A tryptophan in a loop, with histidines and a glutamine on the neighbouring strands, marks this site on a putative bacterial pterin-4-alpha-carbinolamine dehydratase. The binder is a nanobody, numbered sequentially along its chain, as is the target. Every structure and outcome here is predicted by computer, and none has been measured.

Target sequence: MDDLPSEGTPMDDLASKKCQPCQGGVPPLEGEALRRLHTQLGNGWRIVDGHHLEKEYVFPDFREALAFVNRVGELAEAEGHHPDVYLAWGRVRLQIWTHKIDGLTESDFILAAKADRCR

Starting nanobody: EVQLVESGGGLVQTGDSLRLSCAASGSISISHTVAWFRQAPGKQRELVARVYPTGYINYADFAKVRFTISRDTAKQTVYLQMSSLRPEDTAVYYCAVRRGTTVYWGQGTQVTVSS

The predicted pose of the binder on its target:
């Protein structure tokens, strides 16, 4: 019996969760909690300075990149949680963190996982 | 146009106290995340203390008891009060402020603790 999960089917799929509003009295995630969520997220996302998630997507042209940005924008509005977005010809870079605490929360990882599905 | 200027370093003896200051000018605000880092010769730069916009403070283990970070937003100045200094605290101390995804660094101030 081979029971190895695929990258697209973990039982704790981040993309199936909802972003929750930030509770302003808590510190940003760090240490083991941060590492665990990063591993669960996978898919080429980087943690920069322990502060934000970052990923660059590549597209054939500007139109495709812009369409992706618009889908991510609709997602961000629906979740009430928003990335910083850099758009250029054929490239989109997303940077995600929780501004209220200036660091990472679980909602940042949830948004990142959902943004991947907008591809 | 962003400048962070550290001051207050110098040569002191084991057991002394020292207060470092970091003056922020230009288009930067110390109401963002601010921090002190240090770097001893041959070592990696390491966090000493950080204060988040919410007021939450994170200290490195070696600093928890002996050092206190604070800020004065009216003066746009960040402080590091260091007590019970030891020779292993000898390092260049750097002030840092985060604005969005960018970290701005000062030039550093030398602290040397003699035995």
């Amino acid at each position: 019996m081979d029971d190895l999960p695929s990258e697209g089917t973990p039982m704790d799929d981040l993309a199936s969760k909802k972003c929750q509003p930030c509770q302003g009295g808590v510190p940003p995630l760090e240490g083991e909690a941060l590492r665990r969520l990063h591993t669960q997220l996978g898919n080429g996302w980087r943690i920069v300075d322990g502060h934000h998630l970052e990923k660059e997507y590549v597209f054939p042209d500007f139109r495709e990149a812009l369409a992706f940005v618009n889908r991510v924008g609709e997602l961000a509005e629906a979740e009430g949680h928003h990335p910083d977005v850099y758009l250029a010809w054929g490239r989109v870079r997303l940077q995600i963190w929780t501004h209220k605490i200036d660091g990472l929360t679980e909602s940042d990882f949830i948004l990142a996982a959902k943004a991947d599905r907008c591809r | 146009e962003v400048q962070l200027v550290e001051s207050g370093g110098g040569l002191v003896q084991t057991g002394d106290s020292l207060r470092l200051s970091c003056a922020a000018s230009g288009s930067i605000s110390i109401s963002h995340t601010v921090a002190w880092f240090r770097q001893a010769p041959g070592k990696q730069r390491e966090l000493v203390a950080r204060v988040y916009p919410t007021g939450y403070i994170n200290y490195a283990d070696f600093a928890k008891v002996r050092f206190t970070i604070s800020r004065d937003t009216a003066k746009q100045t960040v402080y590091l009060q260091m007590s019970s200094l030891r020779p292993e605290d000898t390092a260049v101390y750097y002030c840092a402020v985060r604005r969005g995804t960018t970290v701005y660094w000062g030039q550093g101030t030398q602290v040397t603790v003699s035995s």

Each candidate is built from, and compared with, the best design so far, called the template. All changes are in the nanobody.

## Candidate 1

Q: Thr54 in CDR2 rests on the target's Ile101, and Thr101 in CDR3 on its His52, Gln95 and Trp97. What do Thr54Ser and Thr101Pro do?

A: The prediction is about level, so the template stays. Ser54 shifts to the target's Gly25, while Pro101 keeps Gln95 and Trp97 but leaves His52. The remaining contacts apparently suffice.

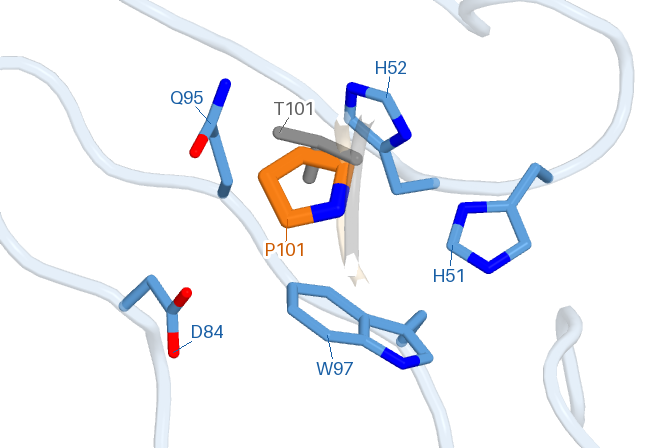
Thr101Pro near the target's His52, Gln95 and Trp97, with the old side chain gray, the new one orange and target residues blue. Only one of the repeated predictions is pictured each time, with dashes for its possible hydrogen bonds; the description keeps to bonds found in a majority of the models.

## Candidate 2

Q: In CDR2, Tyr52 lies against the target's Pro28 and Tyr56 against its Pro27. How do Tyr52Asp and Tyr56Leu fare?

A: They come out far behind in the prediction, which cannot place the nanobody reliably. Aromatic rings stack well on proline, so removing both may cost an important anchor.

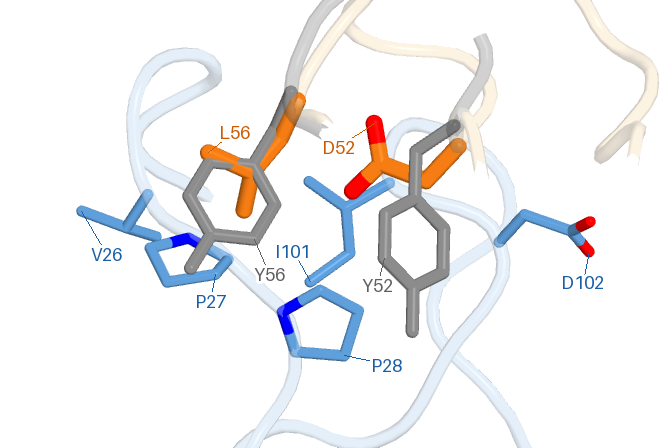
Tyr52Asp and Tyr56Leu, overlaid on the template's pose near the target's Pro27 and Pro28.

## Candidate 3

Q: Thr101 meets the target's His52, Gln95 and Trp97. What happens with Thr101His alone?

A: It is predicted to destabilize the complex greatly, leaving no dependable binding arrangement. A rigid, polar imidazole ring probably fits poorly among these side chains.

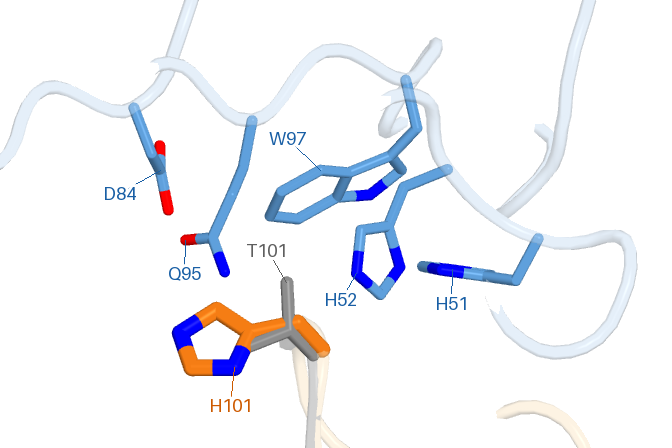
Thr101His beside the target's His52, Gln95 and Trp97.

## Candidate 4

Q: Val103 in CDR3 only grazes the target's Asp49. What does Val103Arg do?

A: The predicted standing hardly moves, and valine stays. Arg103 lies against Asp49 and forms a salt bridge with it, but the nanobody's Arg98 loses its hydrogen bond to the target's His51. Arg98 already pairs with Asp49 in the template, so another positive charge may add little.

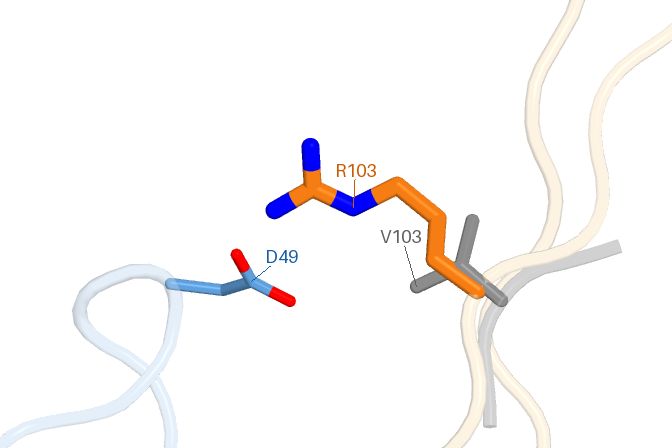
Val103Arg beside the target's Asp49.

## Candidate 5

Q: Gly100 in CDR3 skims the target's His51, Trp97 and Asp102, and Val103 skims its Asp49. What follows from Gly100Glu with Val103Ser?

A: A much weaker binder is expected, and its position on the target is uncertain. Glutamate could crowd the space and repel the target's Asp102, though the serine may also contribute.

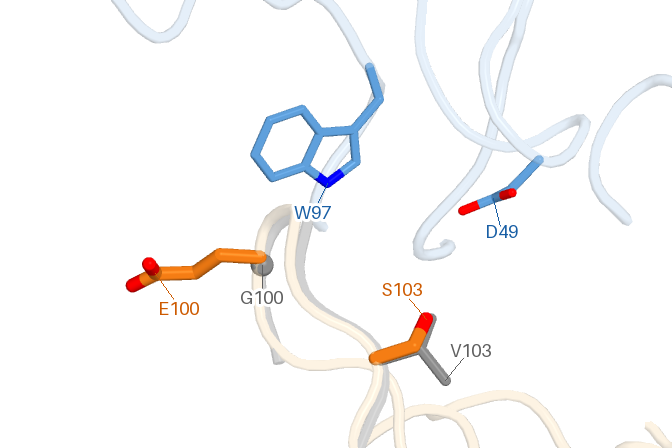
Gly100Glu and Val103Ser, overlaid on the template's pose near the target's Asp49 and Trp97.

## Candidate 6

Q: Asn58 in CDR2 hydrogen-bonds to the target's Glu30, and Thr101 contacts its His52, Gln95 and Trp97. What about Asn58Tyr with Thr101Ile?

A: This pair comes out ahead in the prediction and becomes the template. Tyr58 lies against Glu30, which gains a salt bridge from the nanobody's Arg50 and a hydrogen bond from its Tyr52. Tyr52 also reaches the target's Asp102. Ile101 keeps threonine's partners with a more hydrophobic side chain. Either the richer network or the nonpolar contact could explain the gain.

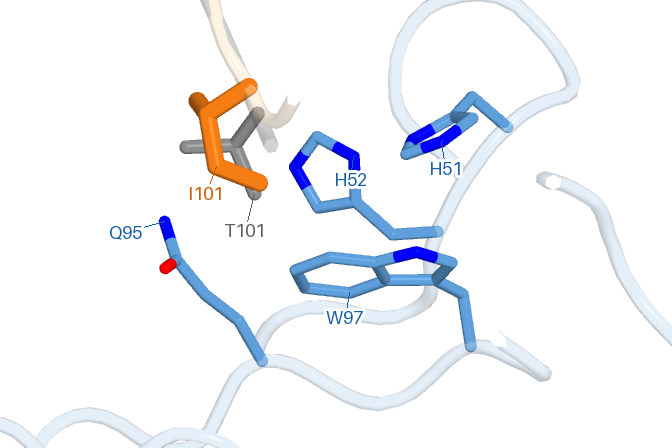
Thr101Ile among the target's His51, His52, Gln95 and Trp97.

## Candidate 7

Q: Tyr52 now touches the target's Pro28 and Asp102 and hydrogen-bonds to its Glu30, while neighbouring Pro53 also touches Asp102. How do Tyr52Lys and Pro53Glu compare?

A: The prediction puts them far behind, with no trustworthy placement. Lysine lacks the ring that covered Pro28, and glutamate would bring a like charge near Asp102. Either could be responsible.

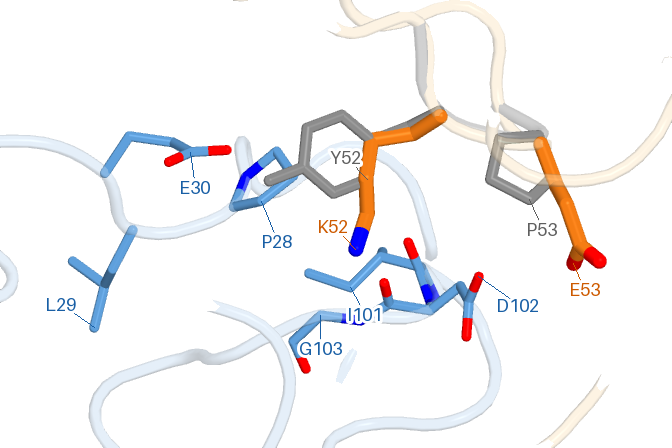
Tyr52Lys and Pro53Glu, overlaid on the template's pose near the target's Pro28, Glu30 and Asp102.

## Candidate 8

Q: The nanobody's Ile101 spans the target's His52, Gln95 and Trp97. What is the effect of Ile101Pro?

A: It is predicted to destabilize the complex, so isoleucine stays. Proline retains only Trp97, probably for lack of reach. That is consistent with the first candidate, where proline was compared with the smaller threonine.

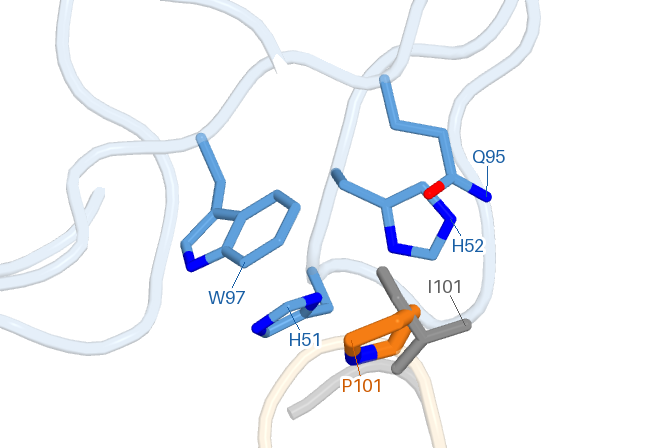
Ile101Pro near the target's His52, Gln95 and Trp97.

## Candidate 9

Q: Gly100 lightly touches the target's His51, and the nanobody's Ile101 sits against the target's His52, Gln95 and Trp97. What do Gly100Ala and Ile101Met bring?

A: A stronger binder is expected, and both changes enter the template. Each position keeps its partners. The nanobody's Tyr52 now also leans on the target's Glu30, while Arg98 loses its hydrogen bond to the target's His51. These contacts do not clearly explain the gain. Flexible methionine may fit more closely, or alanine may steady the loop.

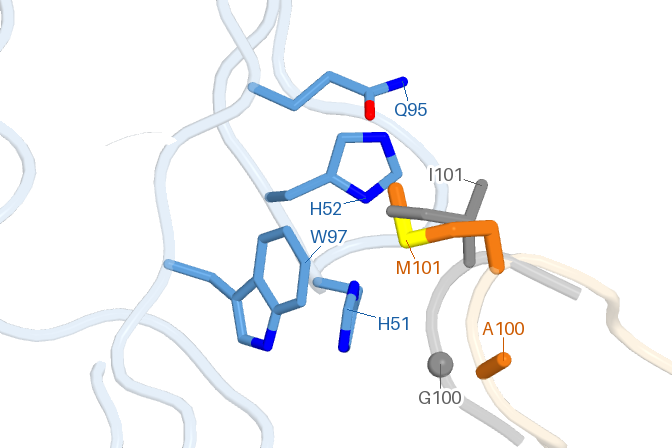
Ile101Met and Gly100Ala beside the target's His51, His52, Gln95 and Trp97.

## Candidate 10

Q: Tyr58 covers the target's Glu30, and Met101 its His52, Gln95 and Trp97. Where do Tyr58Asn and Met101Val leave the design?

A: It falls behind in the prediction. Val101 keeps methionine's partners, Ala100 meets the target's Trp97, and Arg98 regains its bond to the target's His51. However, Asn58 hardly reaches Glu30, and the nanobody's Arg50 and Tyr52 both let go of that glutamate. This network appeared with Tyr58 and vanishes with it, suggesting that the ring supports it, although position 101 changed both times.

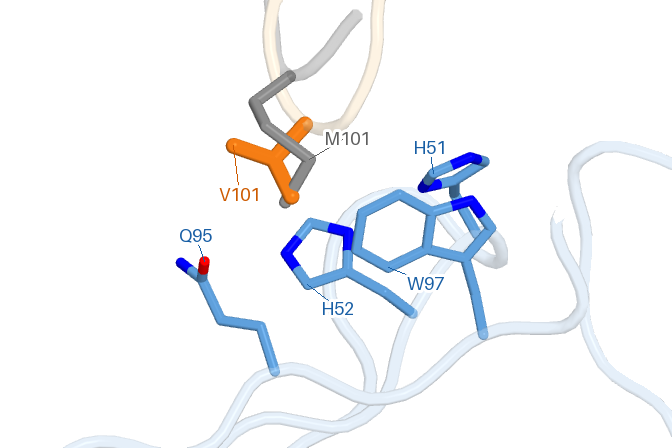
Met101Val beside the target's His52, Gln95 and Trp97.

## Candidate 11

Q: Thr33 in CDR1 hydrogen-bonds to the target's Asp102, and Tyr56 rests on its Pro27 and Pro28. What comes of Thr33Ser with Tyr56Phe?

A: The pair is expected to make a weaker binder. Phe56 keeps both prolines, but Ser33 only brushes Asp102, and the nanobody's Tyr52 loses contact with it. The looser hold on Asp102 may outweigh small gains by the nanobody's Arg50, Tyr58 and Arg98, though the missing tyrosine hydroxyl could matter too.

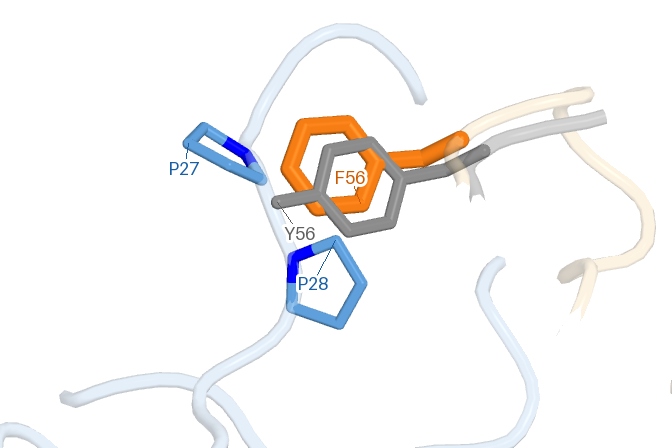
Tyr56Phe beside the target's Pro27 and Pro28.

## Candidate 12

Q: Starting again from Thr33 and its hydrogen bond to the target's Asp102, what does Thr33Tyr do?

A: The prediction is essentially unchanged, so threonine stays. Tyr33 presses against Asp102 without the hydrogen bond. The target's Asp49 gains contact with the nanobody's Phe37, a salt bridge from Arg45 and a bond from Arg50 to its backbone. Gains and losses may simply cancel.

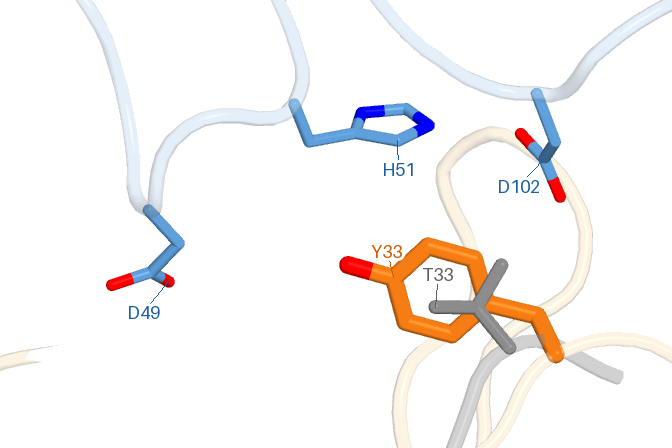
Thr33Tyr near the target's Asp49, His51 and Asp102.

## Candidate 13

Q: Tyr56 lies on the target's Pro27 and Pro28, and Tyr58 on its Glu30. How do Tyr56His and Tyr58Trp perform?

A: They are predicted to destabilize the complex markedly. Both new rings keep the same partners, and the nanobody's Arg50 adds a bond to the backbone of the target's Asp49, so the contacts leave the drop unexplained. Ring size or polarity may matter.

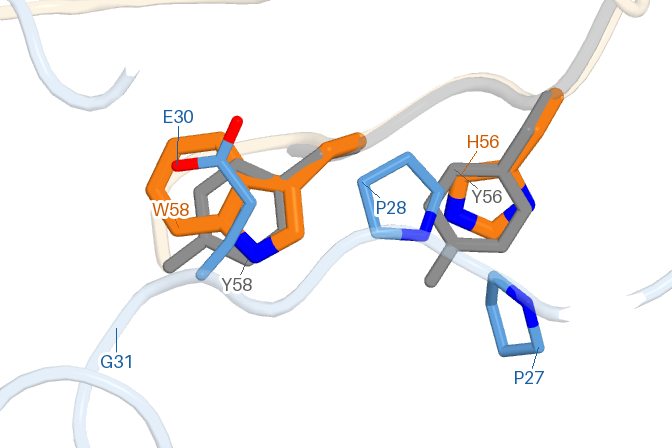
Tyr56His and Tyr58Trp near the target's Pro27, Pro28, Glu30 and Gly31.

## Candidate 14

Q: Thr33 still donates or accepts its hydrogen bond at the target's Asp102. What is the result of Thr33Arg?

A: It is predicted to stabilize the complex and joins the template. Arg33 hydrogen-bonds to the backbone of the target's Asp49, Gly50 and Asp102 and lies against its His51. The nanobody's Arg50 gains a salt bridge to Asp49, Arg98 settles against that residue, and the Ala100 backbone bonds to Asp102, although Tyr52 leaves Asp102. Arginine's length and multiple hydrogen-bond donors probably let it bridge these acidic loops.

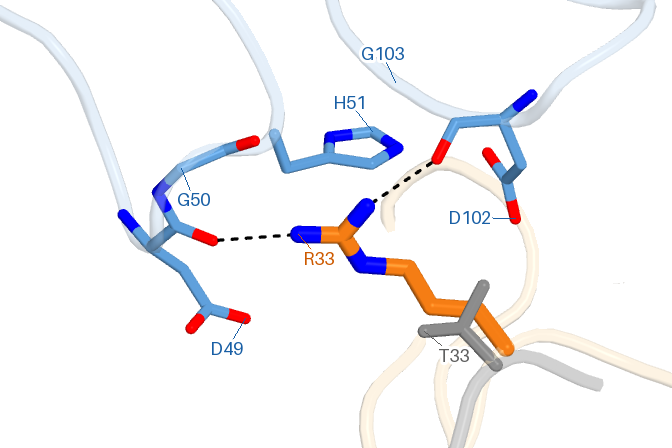
Thr33Arg among the target's Asp49, Gly50, His51 and Asp102.

## Candidate 15

Q: Pro53 touches the target's Ile101 and Asp102, and Met101 its His52, Gln95 and Trp97. What happens with Pro53Tyr and Met101Tyr?

A: A far weaker binder is expected, with no reliable docking position. As with histidine earlier, an aromatic ring may not fit at nanobody position 101. Replacing proline could also reshape CDR2.

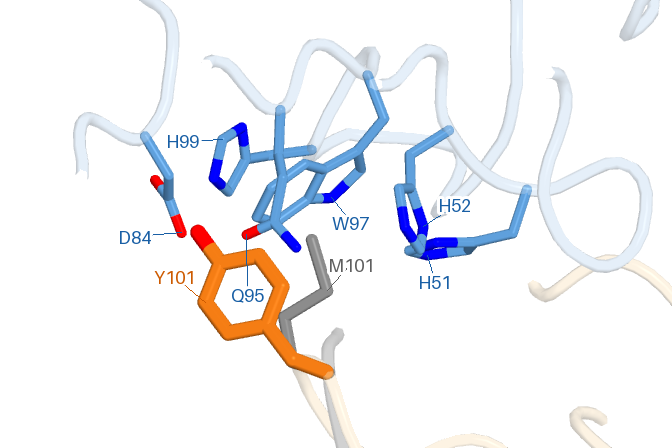
Met101Tyr, overlaid on the template's pose near the target's His52, Gln95 and Trp97.

## Candidate 16

Q: Tyr52 contacts the target's Pro28 and hydrogen-bonds to its Glu30, while the Ala100 backbone bonds to its His51 and Asp102. What do Tyr52Trp and Ala100Leu do?

A: They come out far behind in the prediction. Trp52 still touches Pro28 and Glu30 but lacks the hydrogen bond, and Leu100 loses alanine's backbone bonds. Arg33 gains a salt bridge to the target's Asp49 but leaves His51 and the Asp102 backbone. The added bulk probably disturbs these close polar contacts.

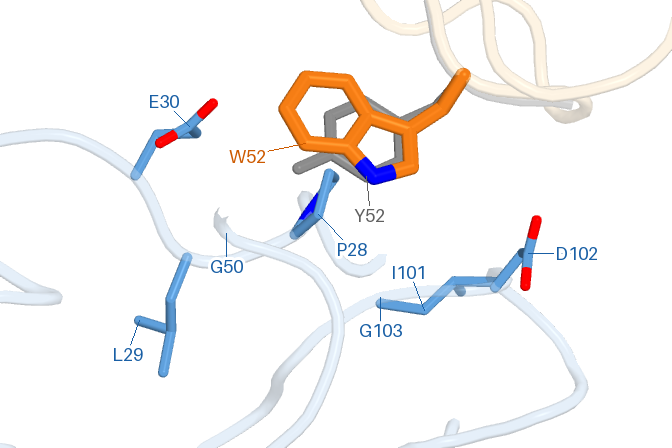
Tyr52Trp near the target's Pro28, Glu30 and Asp102.

## The resulting design

Candidate 14 is the best overall, carrying Thr33Arg, Asn58Tyr, Gly100Ala and Thr101Met. It comes out far ahead of the starting nanobody in the prediction, with a confidently modelled interface.

Final nanobody: EVQLVESGGGLVQTGDSLRLSCAASGSISISHRVAWFRQAPGKQRELVARVYPTGYIYYADFAKVRFTISRDTAKQTVYLQMSSLRPEDTAVYYCAVRRAMTVYWGQGTQVTVSS

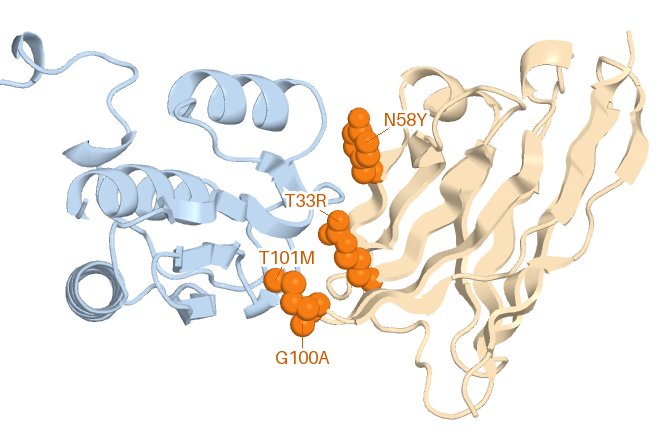
The final complex, with the target pale blue, the nanobody pale orange and side chains that differ from the start as orange spheres.

## What this target wants

Around the target's Asp49 and Asp102, the predictions favor long, positively charged hydrogen-bond donors. Nanobody Arg33 ties together the backbone there, while Arg50 and Arg98 form salt bridges with Asp49. Another arginine at 103 brings no predicted benefit.

Along the target's Pro27, Pro28 and Glu30, they favor tyrosines at nanobody positions 52, 56 and 58, with Tyr52 and Arg50 bonding to Glu30. Pro53 is best kept against the target's Ile101 and Asp102. Every candidate replacing one of these four CDR2 residues falls behind, though always with a second change.

Against the target's His52, Gln95 and Trp97, they favor methionine or isoleucine at nanobody position 101, with a small residue at 100 whose backbone can approach the target's His51 and Asp102. They argue against aromatic rings or proline at 101 and, less certainly, against bulk at 100 or acidic side chains facing this already acidic site.